Designing an antibody against a YugN-like protein

A protein surface rich in histidine poses an awkward chemical problem. The histidine ring can donate a hydrogen bond, accept one, take up a proton or lie flat against a hydrophobic neighbor, so its ideal partner is rarely obvious. The site considered here, on a YugN-like family protein from Bacillaceae, mixes histidines with charged and hydrophobic side chains.

The target sequence was: MQFEESRLNGKVLPFSMLEHIMHQHGIIRAGQWDYERITYDYKFEDMTNGDVYYLRIPCRVVEGEVERAHAKIEVLNPYLGKHYYPHGVEYNEEFPKNIVKHCKKLIDQIAAEIH

The binder was an antibody Fv that began as: VH: EVQLQQSGPELVQPGASVKISCKTSGYDFDLNRMHWVKQSHGKSLEWIGGIQPDLGMASYKQSFKDKATLTVDKSSSTAYMELNSLTSEDSAVYYCATSSLQYWGQGTLVTVSA VL: DILLTQSPAILSVSPGERVSFSCRASQSVIFGVHWFQQRINGSPRLLIEYASSLLSGIPSRFSGSGSGTDFTLTINSVESEDIADYYCQQYQSDPITFGSGTKLEIK

The predicted pose of the binder on its target:
Amino acid sequence: MQFEESRLNGKVLPFSMLEHIMHQHGIIRAGQWDYERITYDYKFEDMTNGDVYYLRIPCRVVEGEVERAHAKIEVLNPYLGKHYYPHGVEYNEEFPKNIVKHCKKLIDQIAAEIH
Amino acid sequence: EVQLQQSGPELVQPGASVKISCKTSGYDFDLNRMHWVKQSHGKSLEWIGGIQPDLGMASYKQSFKDKATLTVDKSSSTAYMELNSLTSEDSAVYYCATSSLQYWGQGTLVTVSA
Amino acid sequence: DILLTQSPAILSVSPGERVSFSCRASQSVIFGVHWFQQRINGSPRLLIEYASSLLSGIPSRFSGSGSGTDFTLTINSVESEDIADYYCQQYQSDPITFGSGTKLEIK
């Protein structure tokens, strides 16, 4: 599921500023080898049925060098996926309304913290 | 001021379960992930997992998925961790901490009797 | 997983001496590790975020430096209240990991 109309989409900011905002929310970067693209992962599990969900916030480098912490990054459309073992994460389905509502609230809060 | 108050020490038998509480105040509990951390005697700190209180959903370090269960009670701003099937290797101090790991509870000693 | 290796395991110094704690990461930690103090019977206390950013209320004798894979915590003039274990920690990748710790002793 894509959050195409999110207030995050198209925001450009220093990488260090976004890292700090994500850190304050307990959001961690995915272990990606491609430093020209950065994805933030927010994983949560429903222990009652074993469902695993990911809110993912993709970014791309638009200026500078990631390793020097001076990069500027553009935030892309956040997306929500559900993990299906062993197939992986699926994004093209309808998700529980409480999860979608939470993700929208978190996205809006993060966007409001970007100057 | 941010405060995290954990439940008192537990002495339990092998194979039992224990549930540790972490009562919070002074910040927005619902929007902030709560972390849990294990510290065995004389050893380093090991992250167990984190829970998002407004969803009641968590994520876990793989080694703890069958050991720990994280829950919340939003009405009392309290987080819980339940440890099941206890062994002597589960004897440790357990901490709750805020999303950025800035504020910590006082710790809960769990001792599993031989 | 990002492995954090701290050395030495124990530092023994006299009051007023300068001491440095080493933390090495198994891969680059772009914004730097965080540093914690833990006194005996105490909870972890966050001292430094992002390698060098001193938290409010932490004495100015504490400082941090380093980048990439090599990070250092320094106490300019050690005081008796600094007797503690010191841990580096990374929040860059899941899972969150801590170093093995360095114990500071005062002679």

All structures and binding effects described here were computed, not measured. Numbering runs sequentially along each chain instead of following an antibody scheme, and residues not labeled heavy-chain or light-chain belong to the target. Each variant was built on and compared with the parent, meaning the best design up to that point.

The first variant put arginine in place of heavy-chain Ala58 and threonine in place of heavy-chain Ser100, and predicted affinity fell sharply. The alanine had formed a backbone-to-backbone hydrogen bond with Glu45, while the serine lay against His23 and Gln24. Both replacements added bulk, but the variant could not be placed reliably on the target, so the cause stayed unclear.

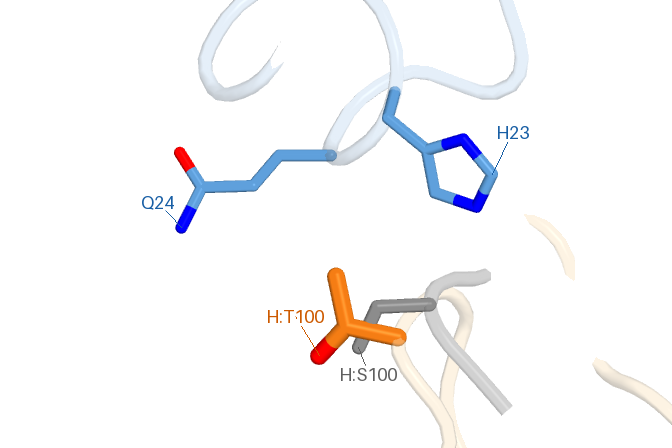
Threonine (new side chain, orange) in place of heavy-chain Ser100 (old side chain, gray), with the target's His23 and Gln24 in blue. Throughout, dashed lines are the polar contacts of just the one model drawn; some don't hold up in repeat predictions, and the text doesn't count them.

Aspartate in place of heavy-chain Ala58, on its own, brought a large predicted loss. Again no dependable pose emerged. The backbone bond may have held this position so near Glu45 that a larger side chain, particularly one of like charge, was hard to accommodate.

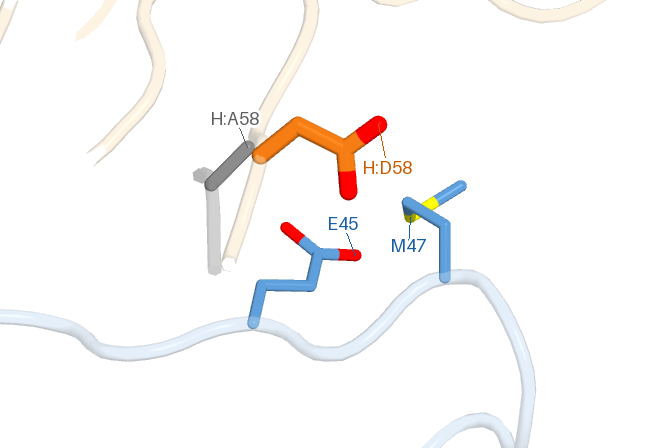
Aspartate in place of heavy-chain Ala58, near Glu45 and Met47.

With leucine in place of heavy-chain Asp54 and phenylalanine in place of light-chain Tyr91, the design badly underperformed in silico. The aspartate had hydrogen-bonded to His102, which a leucine side chain cannot do, and the tyrosine had rested against His23, Gly26 and Ile28. The new pose was uncertain, and neither mutation could be blamed alone.

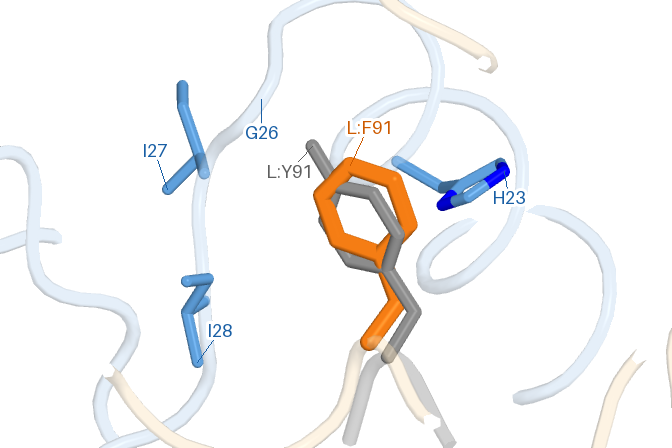
Phenylalanine in place of light-chain Tyr91, beside His23, Gly26, Ile27 and Ile28.

Proline in place of heavy-chain Ala58, paired with leucine in place of light-chain Asp94, was expected to make a much weaker binder. The aspartate had touched Ile28, seemingly a good neighbor for leucine, but the model found no convincing arrangement. Proline lacks a backbone NH and restricts the chain, so it may have disturbed the pairing with Glu45.

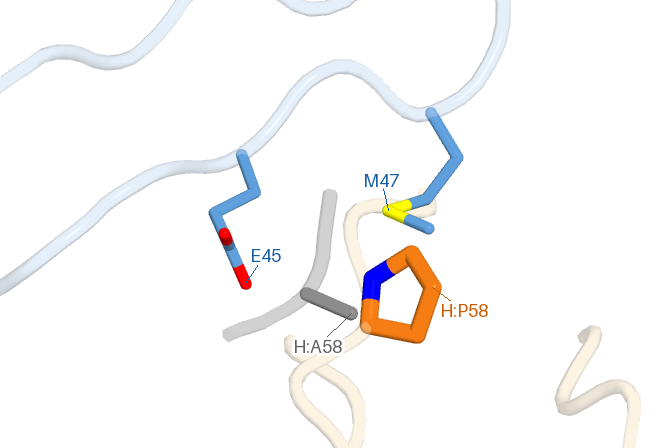
Proline in place of heavy-chain Ala58, near Glu45 and Met47.

Threonine in place of light-chain Ile30 and leucine in place of light-chain Gln92 lowered predicted affinity steeply. The isoleucine had covered Phe15, Val66 and Glu67, and the glutamine had hydrogen-bonded to Arg29 through both backbone and side chain. The pair gave up hydrophobic surface and a polar side chain together, plausibly at a cost, though the pose was too uncertain to tell.

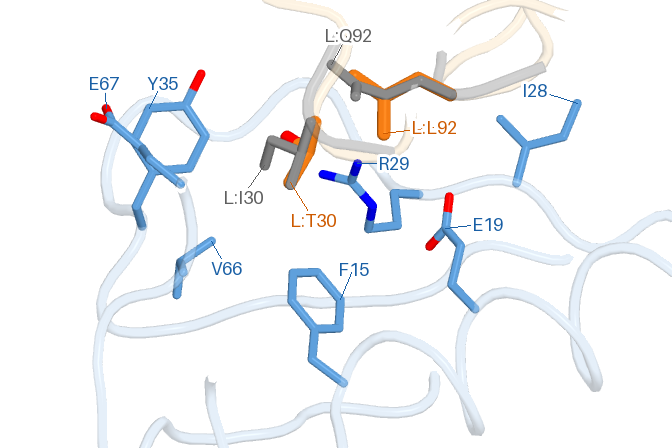
Threonine in place of light-chain Ile30 and leucine in place of light-chain Gln92, overlaid on the parent's pose near Phe15, Arg29, Val66 and Glu67.

Leucine in place of heavy-chain Gln52, together with glutamate in place of light-chain Tyr91, produced a large predicted gain. The leucine stayed against His102 but gave up the glutamine's hydrogen bond to Tyr42. The glutamate kept the tyrosine's contacts with His23 and Ile28 and added a hydrogen bond to His23, a natural pairing of carboxylate and histidine.

The whole antibody also shifted. Heavy-chain Ala58 lost its bond to Glu45, while heavy-chain Asn32 and heavy-chain Gln102 gained hydrogen bonds to His25 and Gln24, respectively. The benefit could have come from either mutation or from the new seating they produced. This variant became the parent.

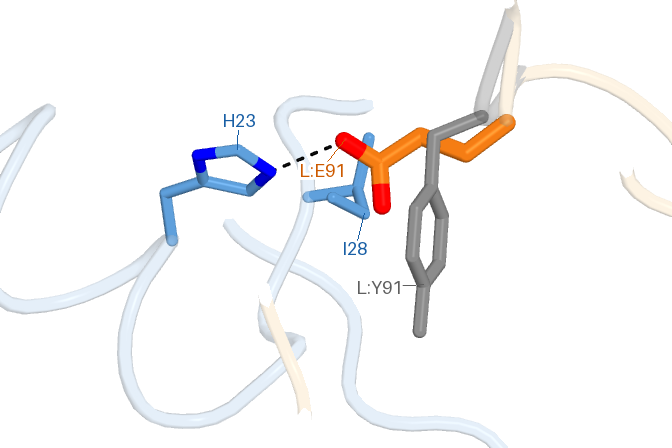
Glutamate in place of light-chain Tyr91, beside His23 and Ile28, with the earlier binder overlaid on the variant's pose.

Tyrosine in place of light-chain Glu49 and histidine in place of light-chain Glu91 caused a large predicted loss. Both glutamates had hydrogen-bonded to His23, and the one at 49, a framework position, also reached His20. The tyrosine merely leaned on His23, and the new histidine only grazed Ile28. Stripping these acidic partners from the target's histidines was the likely cost.

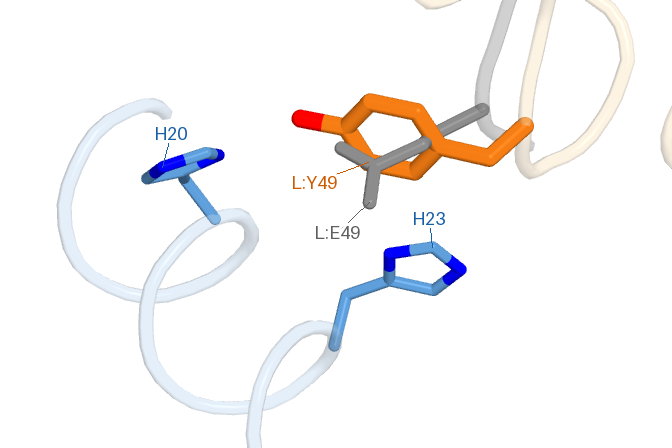
Tyrosine in place of light-chain Glu49, facing His20 and His23.

A variant with glycine in place of heavy-chain Asn32 and arginine in place of light-chain Tyr50 fell far behind the parent in silico. Glycine could not maintain the hydrogen bond to His25. Arginine kept the tyrosine's contact with Glu19 but lost His23, and despite its opposite charge formed no salt bridge with that glutamate.

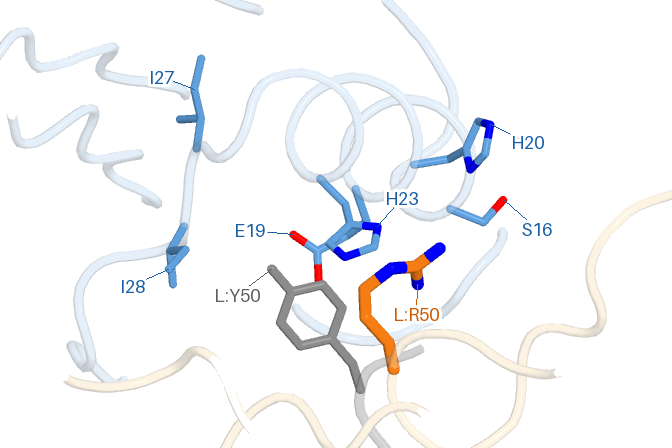
Arginine in place of light-chain Tyr50, near Glu19, His20 and His23.

Glutamine in place of light-chain Glu49 was expected to bind much more weakly. The amide still hydrogen-bonded to His23 but no longer to His20, and the heavy chain's contacts with His25 disappeared. Since the two side chains are nearly the same size, the carboxylate's charge or its ability to accept bonds on both oxygens probably mattered in this setting.

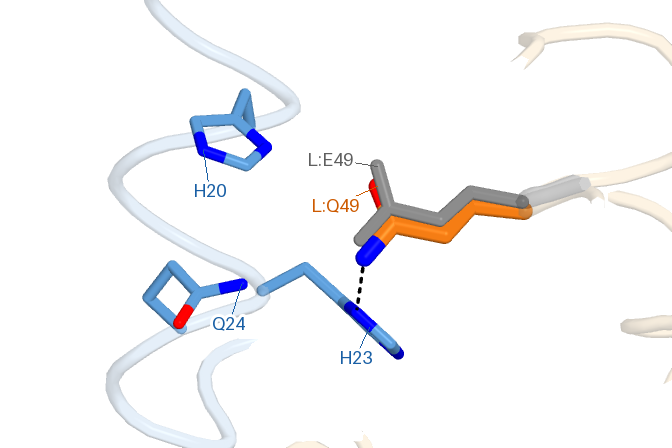
Glutamine in place of light-chain Glu49, with His20, His23 and Gln24.

Histidine in place of heavy-chain Gln102, combined with leucine in place of light-chain Glu49, left predicted affinity about level. The leucine touched His23 without the glutamate's hydrogen bonds. However, the new histidine bonded to His23 where the glutamine had bonded to Gln24, and further bonds appeared from heavy-chain Ser100 to the His23 backbone, heavy-chain Tyr103 to Gln24, and light-chain Tyr50 to the Arg29 backbone. These may have compensated for the missing carboxylate. The parent was retained.

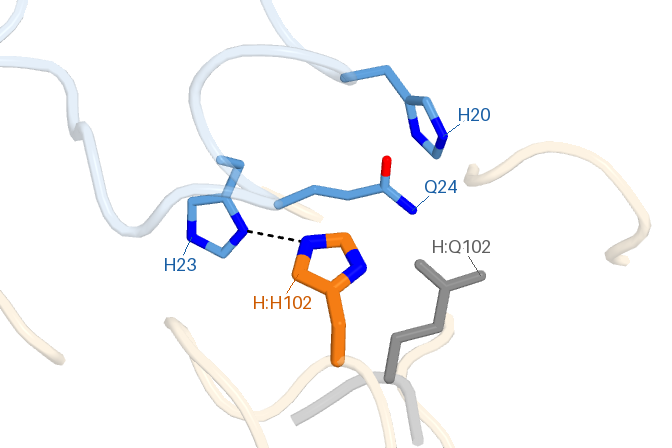
Histidine in place of heavy-chain Gln102, with His20, His23 and Gln24.

Predicted affinity dropped heavily with valine in place of heavy-chain Asn32 and phenylalanine in place of heavy-chain Leu55. Valine lost the bond to His25 and only brushed Gln24. Phenylalanine kept the leucine's contacts with Asn98, Ile99 and His102 but lost Phe44, suggesting that the flat ring fitted less well than the branched chain, although the two effects were not separated.

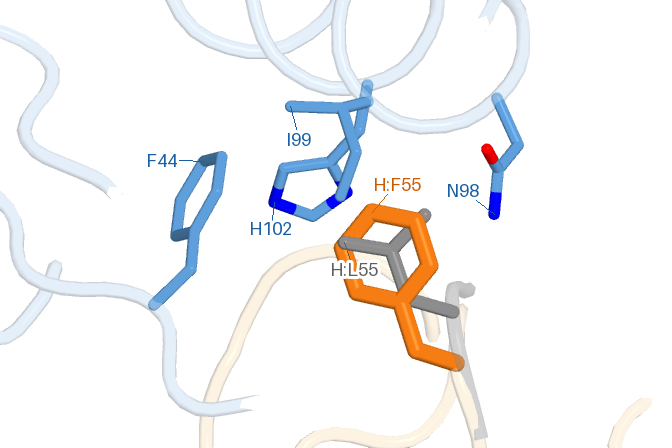
Phenylalanine in place of heavy-chain Leu55, among Phe44, Asn98, Ile99 and His102.

Phenylalanine in place of heavy-chain Met57 outperformed the parent in silico. In the shifted pose, methionine had reached only Asp46 and Ile99. The ring kept both and added Phe44 and Glu45, probably because a broad, rigid side chain covered this partly hydrophobic patch more fully. The mutation was carried forward.

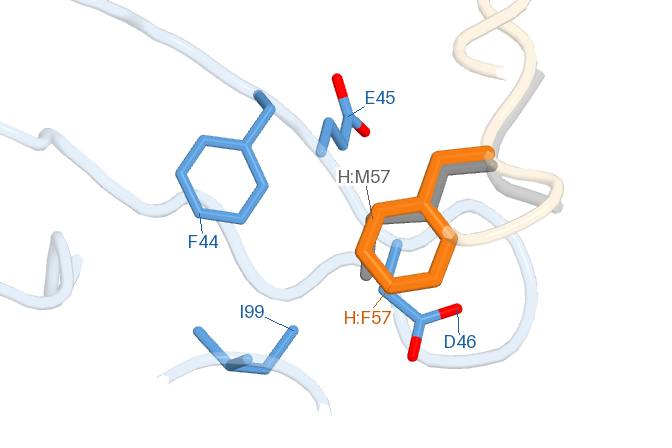
Phenylalanine in place of heavy-chain Met57, beside Phe44, Glu45, Asp46 and Ile99.

Asparagine in place of light-chain Glu49 gave a large predicted loss. Shorter and uncharged, it scarcely reached His23 and formed neither of the glutamate's hydrogen bonds. Unlike in the leucine variant, no new bonds arose elsewhere to make up the difference.

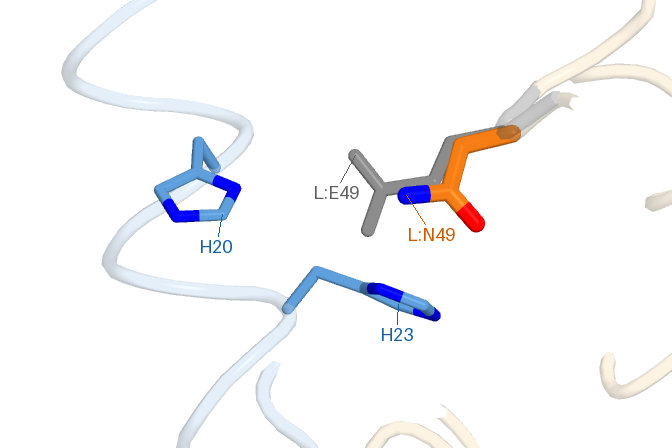
Asparagine in place of light-chain Glu49, facing His20 and His23.

Glycine in place of heavy-chain Ser100 made no real difference to predicted affinity and was not kept. The serine's contact with His23 faded, while heavy-chain Gln102 settled against Gln24 and light-chain Glu49 against His20, perhaps offsetting it.

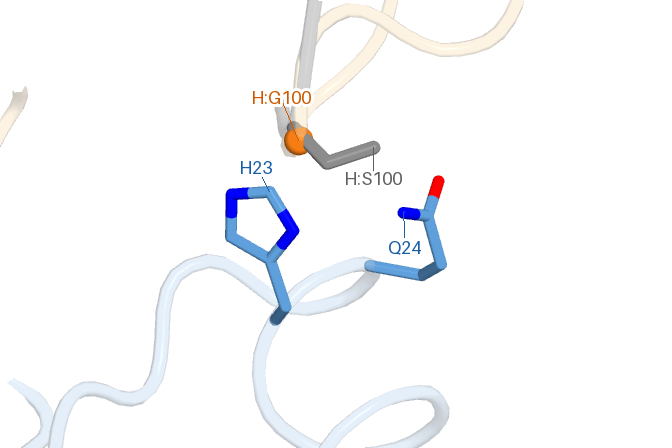
Glycine in place of heavy-chain Ser100, near His23 and Gln24.

With threonine in place of heavy-chain Ser99, the design matched the parent in silico. Threonine preserved the contact with His25 and added Gln24, but the extra methyl group earned no clear benefit, so the serine stayed.

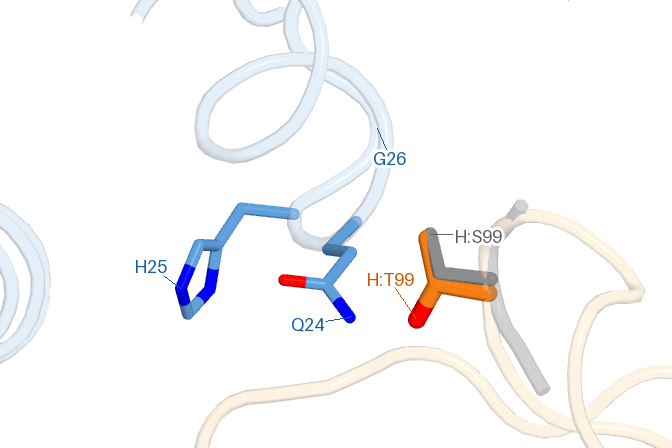
Threonine in place of heavy-chain Ser99, beside Gln24, His25 and Gly26.

Phenylalanine in place of light-chain Tyr50 and aspartate in place of light-chain Glu91 were together predicted to be neutral, and were not adopted. The ring still lay against Glu19 and His23 and now met Ile28, while the shorter acid fitted less closely to His23 but kept its hydrogen bond. Preserving the ring and the carboxylate seemed sufficient.

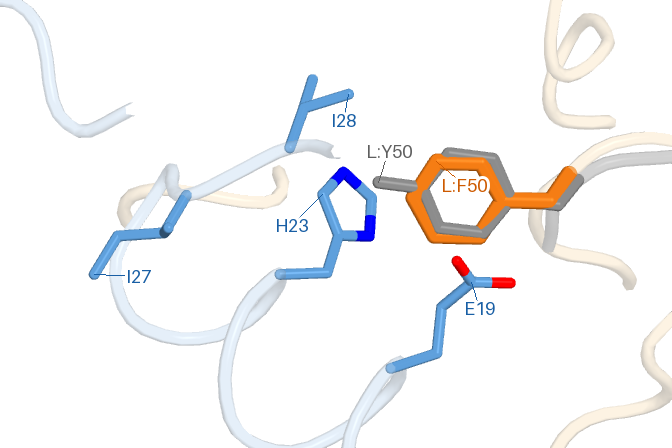
Phenylalanine in place of light-chain Tyr50, with Glu19, His23, Ile27 and Ile28.

Threonine in place of heavy-chain Asp28, along with methionine in place of heavy-chain Ser99, increased predicted affinity. Threonine turned a simple contact with Gln109 into a hydrogen bond, and methionine lay against Gln24 instead of His25. Heavy-chain Ser100 gained a bond to the His23 backbone, though heavy-chain Arg33 lost one to the Lys43 backbone and light-chain Glu91 left Ile28. The credit could not be divided, and both mutations entered the parent.

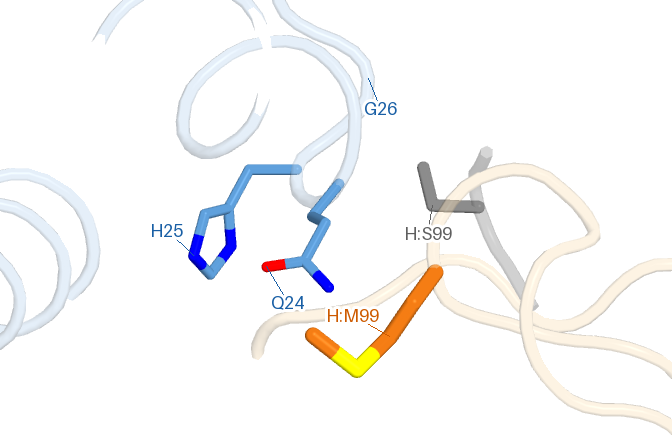
Methionine in place of heavy-chain Ser99, beside Gln24, His25 and Gly26.

Leucine in place of light-chain Phe31 left predicted affinity essentially unchanged. Either side chain rested against Arg29, suggesting that this contact needed no aromatic ring. The phenylalanine remained.

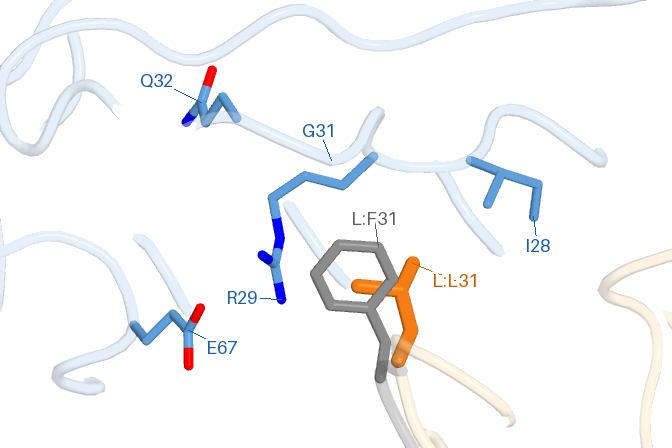
Leucine in place of light-chain Phe31, near Ile28, Arg29 and Glu67.

The best design overall therefore carried heavy-chain Thr28, Leu52, Phe57 and Met99, plus light-chain Glu91. Its interface was modeled with confidence, and it was expected to be a much stronger binder than the starting antibody.

Its sequence was: VH: EVQLQQSGPELVQPGASVKISCKTSGYTFDLNRMHWVKQSHGKSLEWIGGILPDLGFASYKQSFKDKATLTVDKSSSTAYMELNSLTSEDSAVYYCATMSLQYWGQGTLVTVSA VL: DILLTQSPAILSVSPGERVSFSCRASQSVIFGVHWFQQRINGSPRLLIEYASSLLSGIPSRFSGSGSGTDFTLTINSVESEDIADYYCQQEQSDPITFGSGTKLEIK

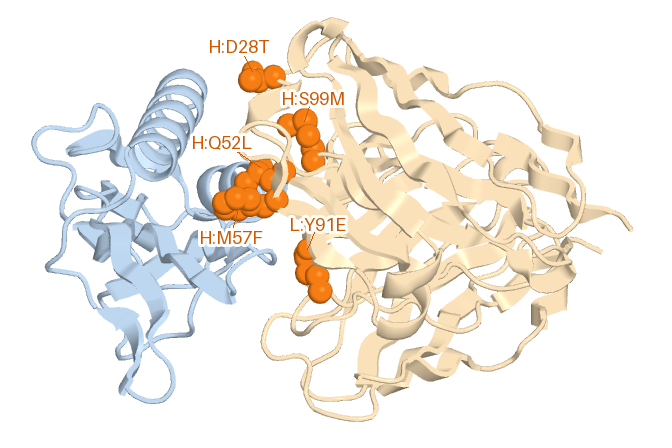
The complete final complex, with the target in pale blue, the binder in pale orange and the side chains that differ from the start as orange spheres.

The predictions favored surrounding His23 with hydrogen-bonding partners: glutamate at light-chain 49, which also reached His20, and an acid at light-chain 91, with an aromatic ring at light-chain 50 alongside. The better designs also kept heavy-chain Asn32 on His25 and heavy-chain Asp54 on the target's His102, the latter forming a salt bridge with Lys105 in the final model. Around Phe44, Ile99 and His102, the models favored hydrophobic cover, with leucines at heavy-chain 52 and 55 and, on the most direct evidence, phenylalanine at heavy-chain 57. Heavy-chain Thr28 on Gln109 and heavy-chain Met99 on Gln24 were favored as a pair, while light-chain 31 and heavy-chain 100 allowed some latitude. The predictions argued against replacing heavy-chain Ala58 in the original pose and, above all, against taking a hydrogen-bonding partner from the target's histidines without supplying another.